Student: The target is a C-type cytochrome from unclassified Anderseniella, possibly just one domain of it.

Target sequence: MRVAAVAFGYVCMIGSAFAEGDPEYGQYLSSECVTCHQSAVAGTIPSLAGMSEDGFISLMKLYRSKKLENPTMQTVAMRLSDEDIAALAAYFSALKPPD

Starting binder: NEKPRYSERQVQFQVQQQMELMAIIAQQAQQGGDGEELKAAARKIMEGFLEELRKHASPEQFEKVRRILESFFDKVFGNQ

Co-folded model of the target and the binder:
């Protein structure tokens, strides 16, 4: 089956570092995040749509390790595994930025 | 290279968000704790945004945004 070789190429392109970002799983997880992040809190809560994967992961890891002070986000981030963070990053980075 | 271009309003919104995020992180870096680690993370966030924007903006618009964000980064994390 010649088609199998093409499918193999796509999978290998991802590599192990990117295979963890499942945007469908990220979309599921995101419903809890956007409830808080869509509140109009004085511009201290960023919109997540369109944020780069590396930027999102870096920010979430800062909260999870408590290096960035925000008790609410620290509590949220501490419940997320690396797989969860990667999935959320894949989801949000694929969204169009808001207007 | 397949990504559609962002509108000017989308780019403006993202730039404002980047500046607000930089300011929040810089404020906490000034309050002590892990200031250098926070600065390094803010730089990674900015560079990641610029790398993605390059795929969605003209070279002229990209360069304008890059200059704005790098200048703002230096302002909020460097000597005022």
């Amino acid at each position: 089956m010649r088609v199998a070789a093409v499918a193999f190429g796509y999978v290998c392109m991802i590599g192990s570092a990117f295979a963890e970002g499942d945007p469908e799983y990220g979309q599921y997880l995101s419903s809890e995040c956007v409830t808080c992040h869509q509140s109009a809190v004085a511009g201290t809560i960023p919109s997540l749509a369109g944020m780069s994967e590396d930027g999102f992961i870096s920010l979430m890891k800062l909260y999870r390790s408590k290096k960035l002070e925000n008790p609410t986000m620290q509590t949220v981030a501490m419940r997320l595994s690396d797989e969860d963070i990667a999935a959320l990053a894949a989801y949000f980075s694929a969204l169009k930025p808001p207007d | 290279n397949e990504k559609p271009r962002y509108s000017e309003r989308q780019v403006q919104f993202q730039v404002q968000q980047q500046m607000e995020l930089m300011a929040i992180i810089a404020q906490q870096a000034q309050q002590g704790g892990d200031g250098e680690e926070l600065k390094a993370a803010a730089r990674k966030i900015m560079e990641g945004f610029l790398e993605e924007l390059r795929k969605h903006a003209s070279p002229e618009q990209f360069e304008k945004v890059r200059r704005i964000l790098e200048s703002f980064f230096d302002k909020v994390f460097g000597n005022q």

All structures and binding effects discussed here are computed predictions rather than measurements.

The first trial is I45H. In the binder's second helix, I45 rests against the target's G55 and L59. How does histidine fare?

Tutor: It ranks worse, so I45 stays. The histidine variant has no reliable docking arrangement. A polar ring is probably a poor substitute for a branched hydrocarbon beside the target's leucine.

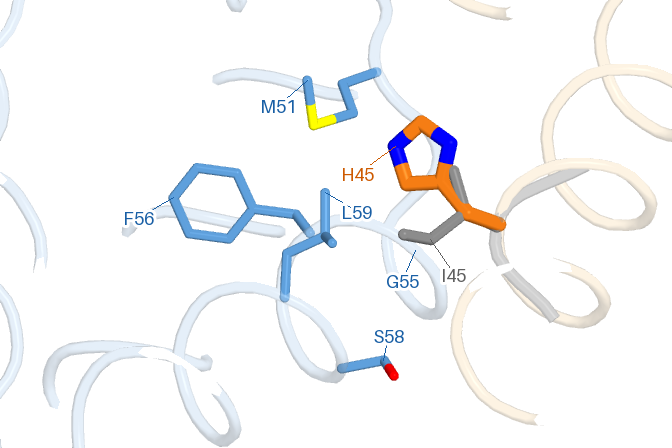
I45H is shown near target G55, S58 and L59, with the old side chain gray, the new one orange and target residues blue. In every panel, a dashed line is a polar contact in that particular model; the text goes by what most predictions agree on, which may be fewer bonds.

Student: What about G48A? That glycine, also in helix 2, only grazes the target's S52.

Tutor: It is predicted to bind far more tightly and becomes the parent sequence. The alanine meets target D54, while binder I45 gains contact with target S58, and binder E52 with target S52. The added methyl may fill a small gap, and alanine also favors a helix more than glycine does.

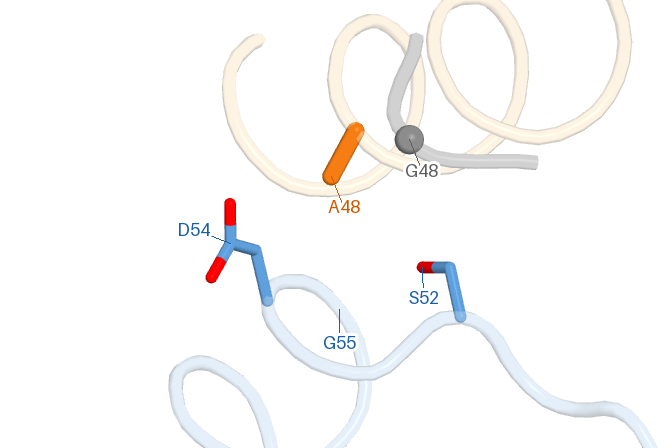
G48A is shown with target S52, D54 and G55.

Student: Next is R9Y/Q14L, in helix 1. R9 brushes the target's D99, and Q14 lies against its P97.

Tutor: The predicted effect is negative, and the parent sequence stands. Y9 contacts D99, and L14 reaches target G50 as well as P97. Binder Q10 and Q17 gain hydrogen bonds, but Q17 loses its contact with target P46, and binder L21 with target L59. The helix may shift, trading some contacts for others, though neither mutation can be blamed individually.

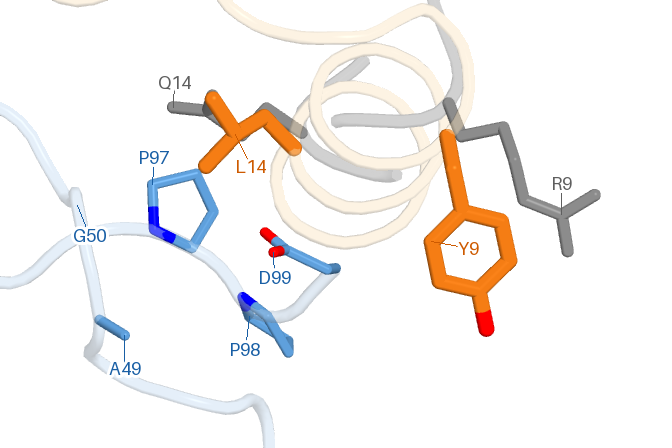
R9Y/Q14L is shown with target G50, P97 and D99.

Student: And Q28E/I45M? Q28, in helix 1, touches target L68 and E69 and hydrogen-bonds to the E69 backbone. I45 now sits against target S58 and L59.

Tutor: That pair ranks much lower and is dropped. No dependable complex emerges, so any reason is tentative. Glutamate lacks glutamine's hydrogen-bond donor and would put a negative charge near E69, but methionine may contribute too.

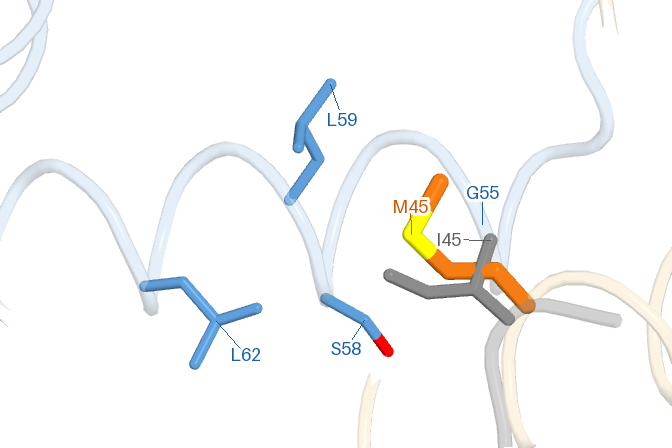
I45M is shown with target G55, S58, L59 and L62.

Student: Binder E37, in helix 2, lies against the target's K67 and forms a salt bridge with it. What does E37Q do?

Tutor: It is predicted to be very harmful, so E37 remains. Glutamine still touches K67 and hydrogen-bonds to it, but the salt bridge is gone, as is binder Q17's contact with target P46. Since the two side chains are nearly the same shape, the charge seems to be what matters.

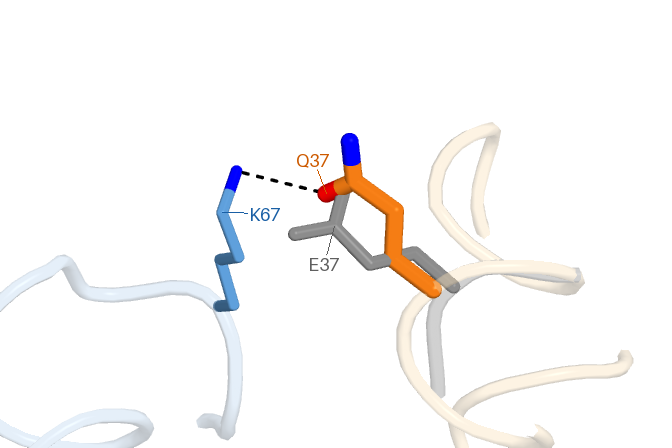
E37Q is shown with target K67.

Student: What happens with I45M alone, at that contact with target S58 and L59?

Tutor: It ranks lower and is not kept. Methionine touches the same residues, so the contacts don't explain the loss. Given the histidine result too, the site may prefer isoleucine's compact, branched shape. The setback is smaller than with Q28E/I45M, suggesting that Q28E adds harm of its own there.

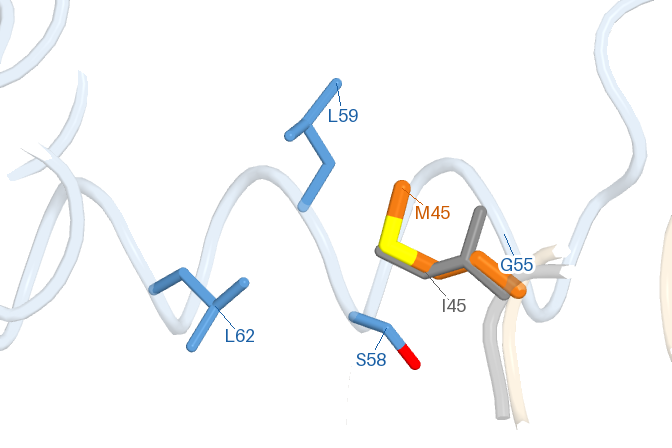
I45M is shown beside target G55, S58, L59 and L62.

Student: Binder A48 touches the target's D54. How does A48L compare?

Tutor: Leucine is predicted to bind more weakly, so alanine stays. It still meets D54, but binder E52 loses contact with target S52. With both glycine and leucine behind alanine, I infer a shallow space that accepts a methyl, while more bulk nudges the helix away.

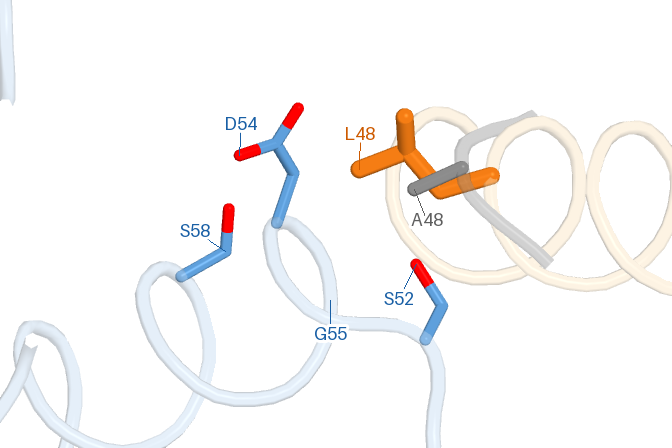
A48L is shown with target S52, D54, G55 and S58.

Student: Now Q17V, in helix 1. Q17 leans on target P46 and hydrogen-bonds to the backbone of target S47.

Tutor: This ranks far worse and is discarded. Valine hardly reaches P46, and its side chain cannot hydrogen-bond. Binder Q10 gains a bond to target D99, which evidently does not compensate. Position 17 seems to need a long, polar side chain to reach this loop's backbone.

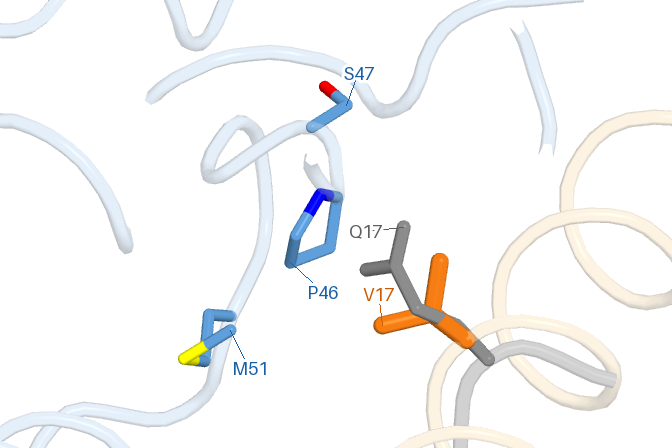
Q17V is shown with target P46, S47 and M51.

Student: In the parent sequence, L38 of helix 2 contacts target K67. What is the prediction for L38F?

Tutor: The predicted effect is strongly negative, and L38 is retained. The variant cannot be placed on the target with confidence. A rigid aromatic ring may crowd the interface or disturb the packing between the binder's own helices.

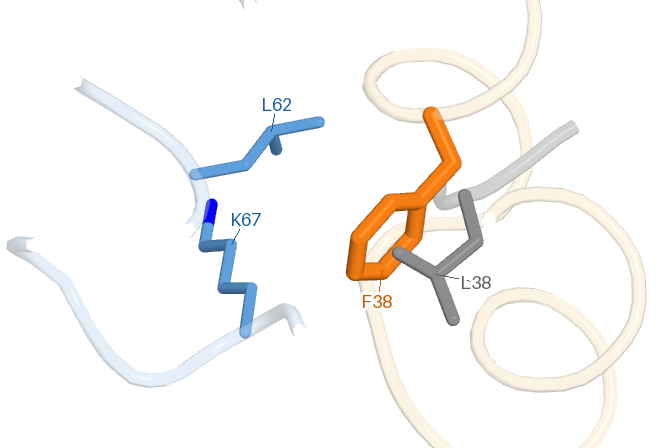
L38F is shown with target L62 and K67.

Student: Then Q10M. Binder Q10 touches P97 and D99 in the target's tail and hydrogen-bonds to the P97 backbone.

Tutor: It ranks much lower, leaving the parent sequence unchanged. Here too the binding arrangement is uncertain. Methionine is similar in length but cannot donate a hydrogen bond to the proline's carbonyl, so glutamine's amide probably helps anchor this end of helix 1.

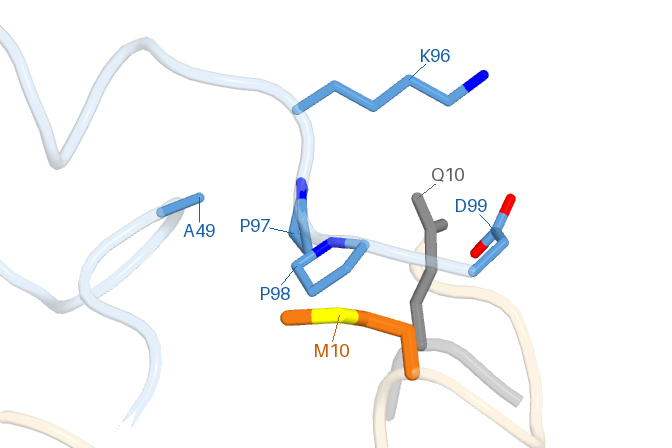
Q10M is shown with target K96, P97, P98 and D99.

Student: E20, in helix 1, makes only glancing contact with target G43. How does E20L do?

Tutor: It is predicted to bind much more weakly, so E20 stays. Leucine settles against target G43 and P46, and that added contact does not explain the result. Perhaps this loop edge, with its exposed backbone, suits a polar neighbor better.

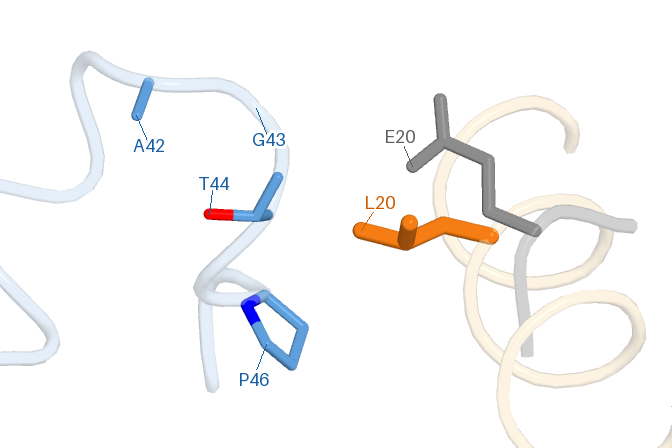
E20L is shown with target A42, G43, T44 and P46.

Student: What about R9K/Q14G? Binder R9 is still just brushing target D99, with Q14 against target P97.

Tutor: The pair is predicted to be very harmful and is set aside. K9 contacts D99, but G14 has no consistent partner. Binder F13 gains target P97, and Q17 moves from target P46 toward A49 and M51. In helix 2, A48 and E52 lose their contacts with target D54 and S52. Glycine may loosen helix 1 and shift the fit, although this trial cannot separate the mutations.

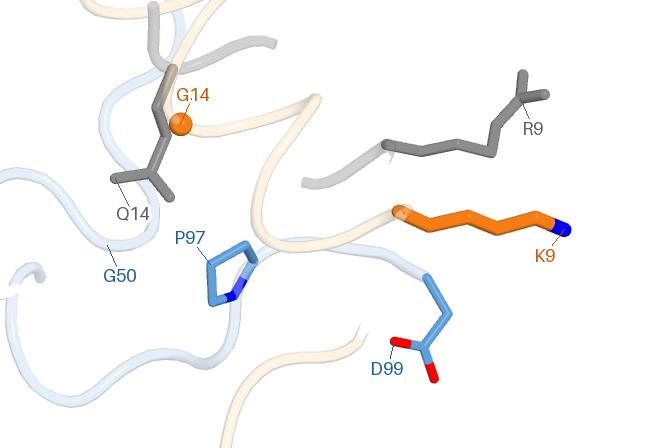
R9K/Q14G is shown with target G50, P97 and D99.

Student: E37S replaces the binder's salt-bridge partner for target K67 with serine. What follows?

Tutor: It ranks far worse, and glutamate is kept. No trustworthy docking is found. Serine is both short and neutral, so the result fits the idea that K67 needs a negative charge within reach.

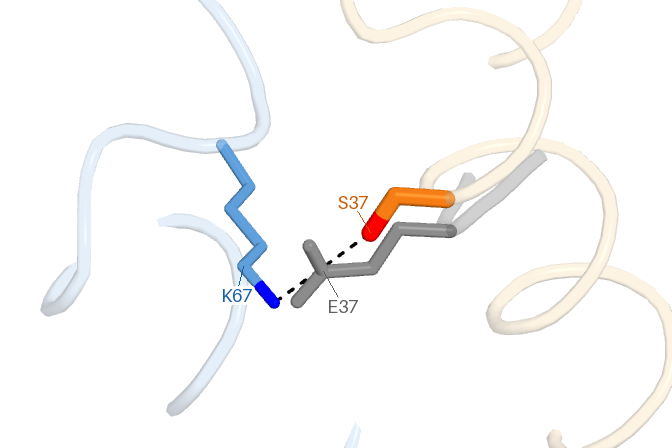
E37S is shown with target K67.

Student: Next comes Q17R/E52H. Binder Q17 touches target P46 and bonds to the S47 backbone, while binder E52, in helix 2, rests against target S52.

Tutor: The pair is predicted to be helpful and gives the new parent sequence. R17 keeps glutamine's contacts, touches target M51 and adds a hydrogen bond to the backbone of target A49. H52 stays against S52 and bonds to the backbone of target G50, while binder F13 loses contact with target S47. Both new side chains can donate hydrogen bonds to this loop's carbonyls, a plausible reason for the gain, but the credit cannot be divided.

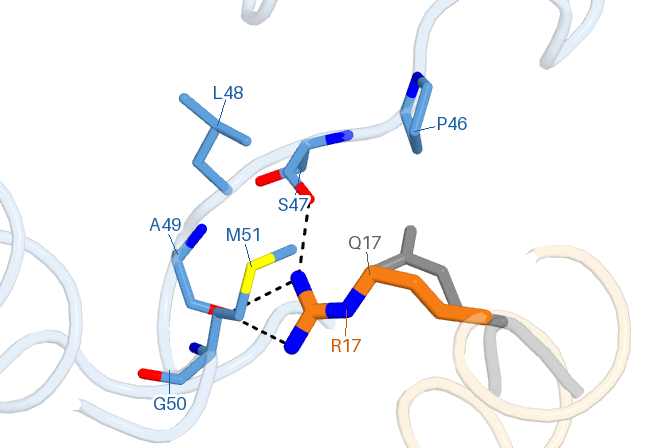
Q17R is shown with the target loop from P46 to M51.

Student: And R17A/L38K? Binder R17 has those backbone bonds and touches target P46 and M51. Binder L38 now only skims target L62 and K67.

Tutor: Together they rank much lower, so neither is adopted. A17 scarcely contacts P46, and binder Q28 loses target L68, although K38 hydrogen-bonds to the K67 backbone. Losing reach at position 17 would echo the valine result, but placing one lysine near another could also be costly.

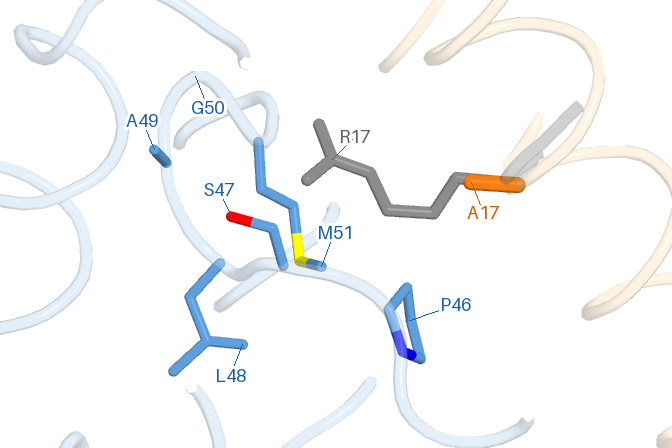
R17A is shown with the target loop from P46 to M51.

Student: What does Q14N do? Binder Q14 lies against target P97, and asparagine is one carbon shorter.

Tutor: It is predicted to bind more tightly and is carried into the parent sequence. N14 keeps P97 and hydrogen-bonds to the backbone of target G50. Binder F13 regains target S47, the backbone of binder A48 bonds to target S52, and binder H52 reaches target S93. The shorter amide seems well placed to link the loop and tail, using a hydrogen bond that neither leucine nor glycine offers through a side chain.

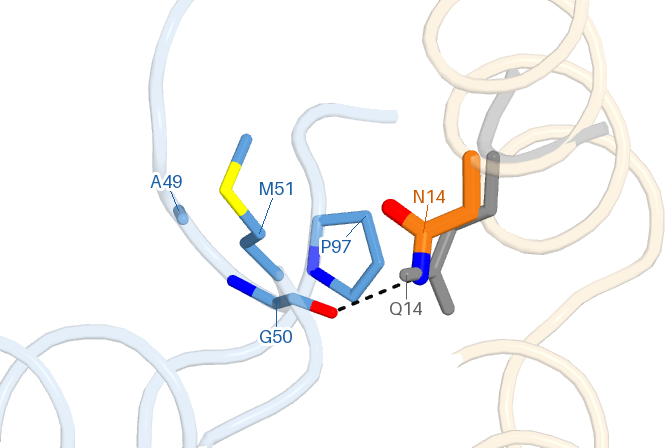
Q14N is shown with target A49, G50, M51 and P97.

Student: Now R9F/E37N. Binder R9 at this point contacts target D99, and E37 has its salt bridge to target K67.

Tutor: The predicted effect is strongly negative, and the pair is rejected. F9 has no stable target contact, and N37 only grazes K67. Binder N14 loses its bond to target G50, R17 loses target P46, and H52 loses target S93. Removing the charge at 37 fits the earlier losses there, though R9F may share the blame.

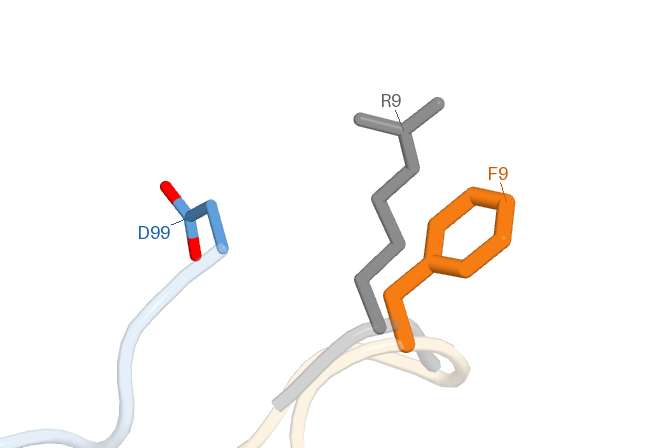
R9F is shown with target D99.

Student: Binder F49, in helix 2, has only slight contact with target S52. How does F49K fare?

Tutor: It ranks far worse, so F49 stays, and the variant has no convincing placement on the target. Such a slight contact hardly explains that. The phenylalanine may support the binder's hydrophobic core, where a charge would be unwelcome.

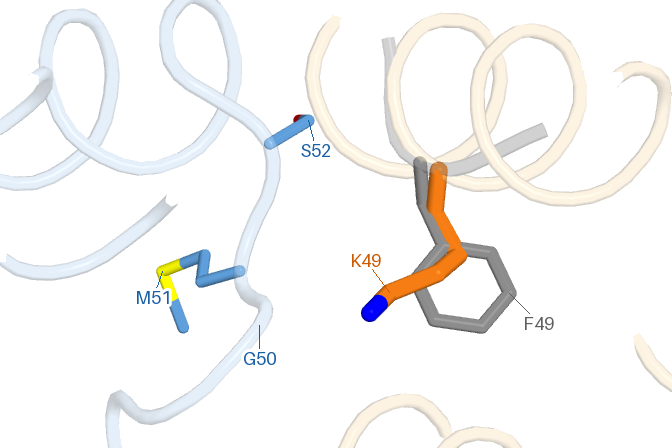
F49K is shown with target G50, M51 and S52.

Student: Which design is best overall?

Tutor: The one carrying Q14N/Q17R/G48A/E52H. It ranks far better than the starting binder, and its interface is predicted with confidence.

Final binder: NEKPRYSERQVQFNVQRQMELMAIIAQQAQQGGDGEELKAAARKIMEAFLEHLRKHASPEQFEKVRRILESFFDKVFGNQ

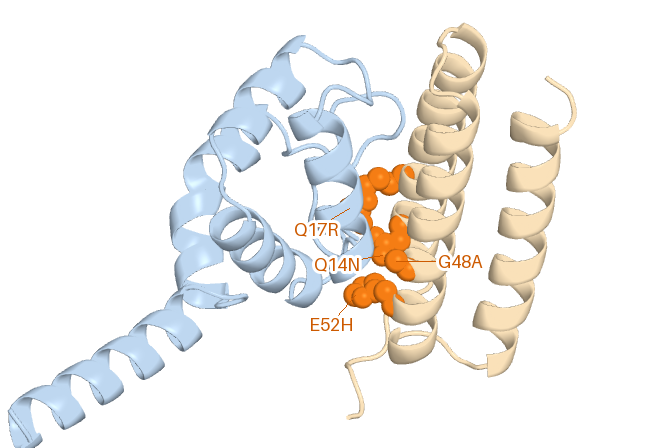
The whole final complex is shown with the target pale blue, the binder pale orange and side chains that differ from the start as orange spheres.

Student: So what does this target want from a binder?

Tutor: The predictions favor hydrogen-bond donors that reach its exposed backbone. Binder Q10 bonds to target P97, N14 and H52 to G50, R17 to S47 and A49, and Q28 to E69. Length appears to matter, with a short amide suiting position 14 and a long side chain suiting 17, though R17 and H52 are supported only as a pair.

They also favor a negative charge at binder position 37, facing target K67, and modestly sized nonpolar groups along the target's helix: isoleucine at 45 against S58 and L59, and alanine at 48 against D54. Binder L21, I25 and A41 add hydrophobic contact with target L59, L68 and L62, respectively, but no trial tests them.

The predictions argue against neutralizing E37, putting nonpolar side chains at 10, 17 or 20, adding bulk at 38 or 48, and placing a lysine at 49. Extra contact alone is a poor guide, since E20L touches more of the target yet ranks far worse.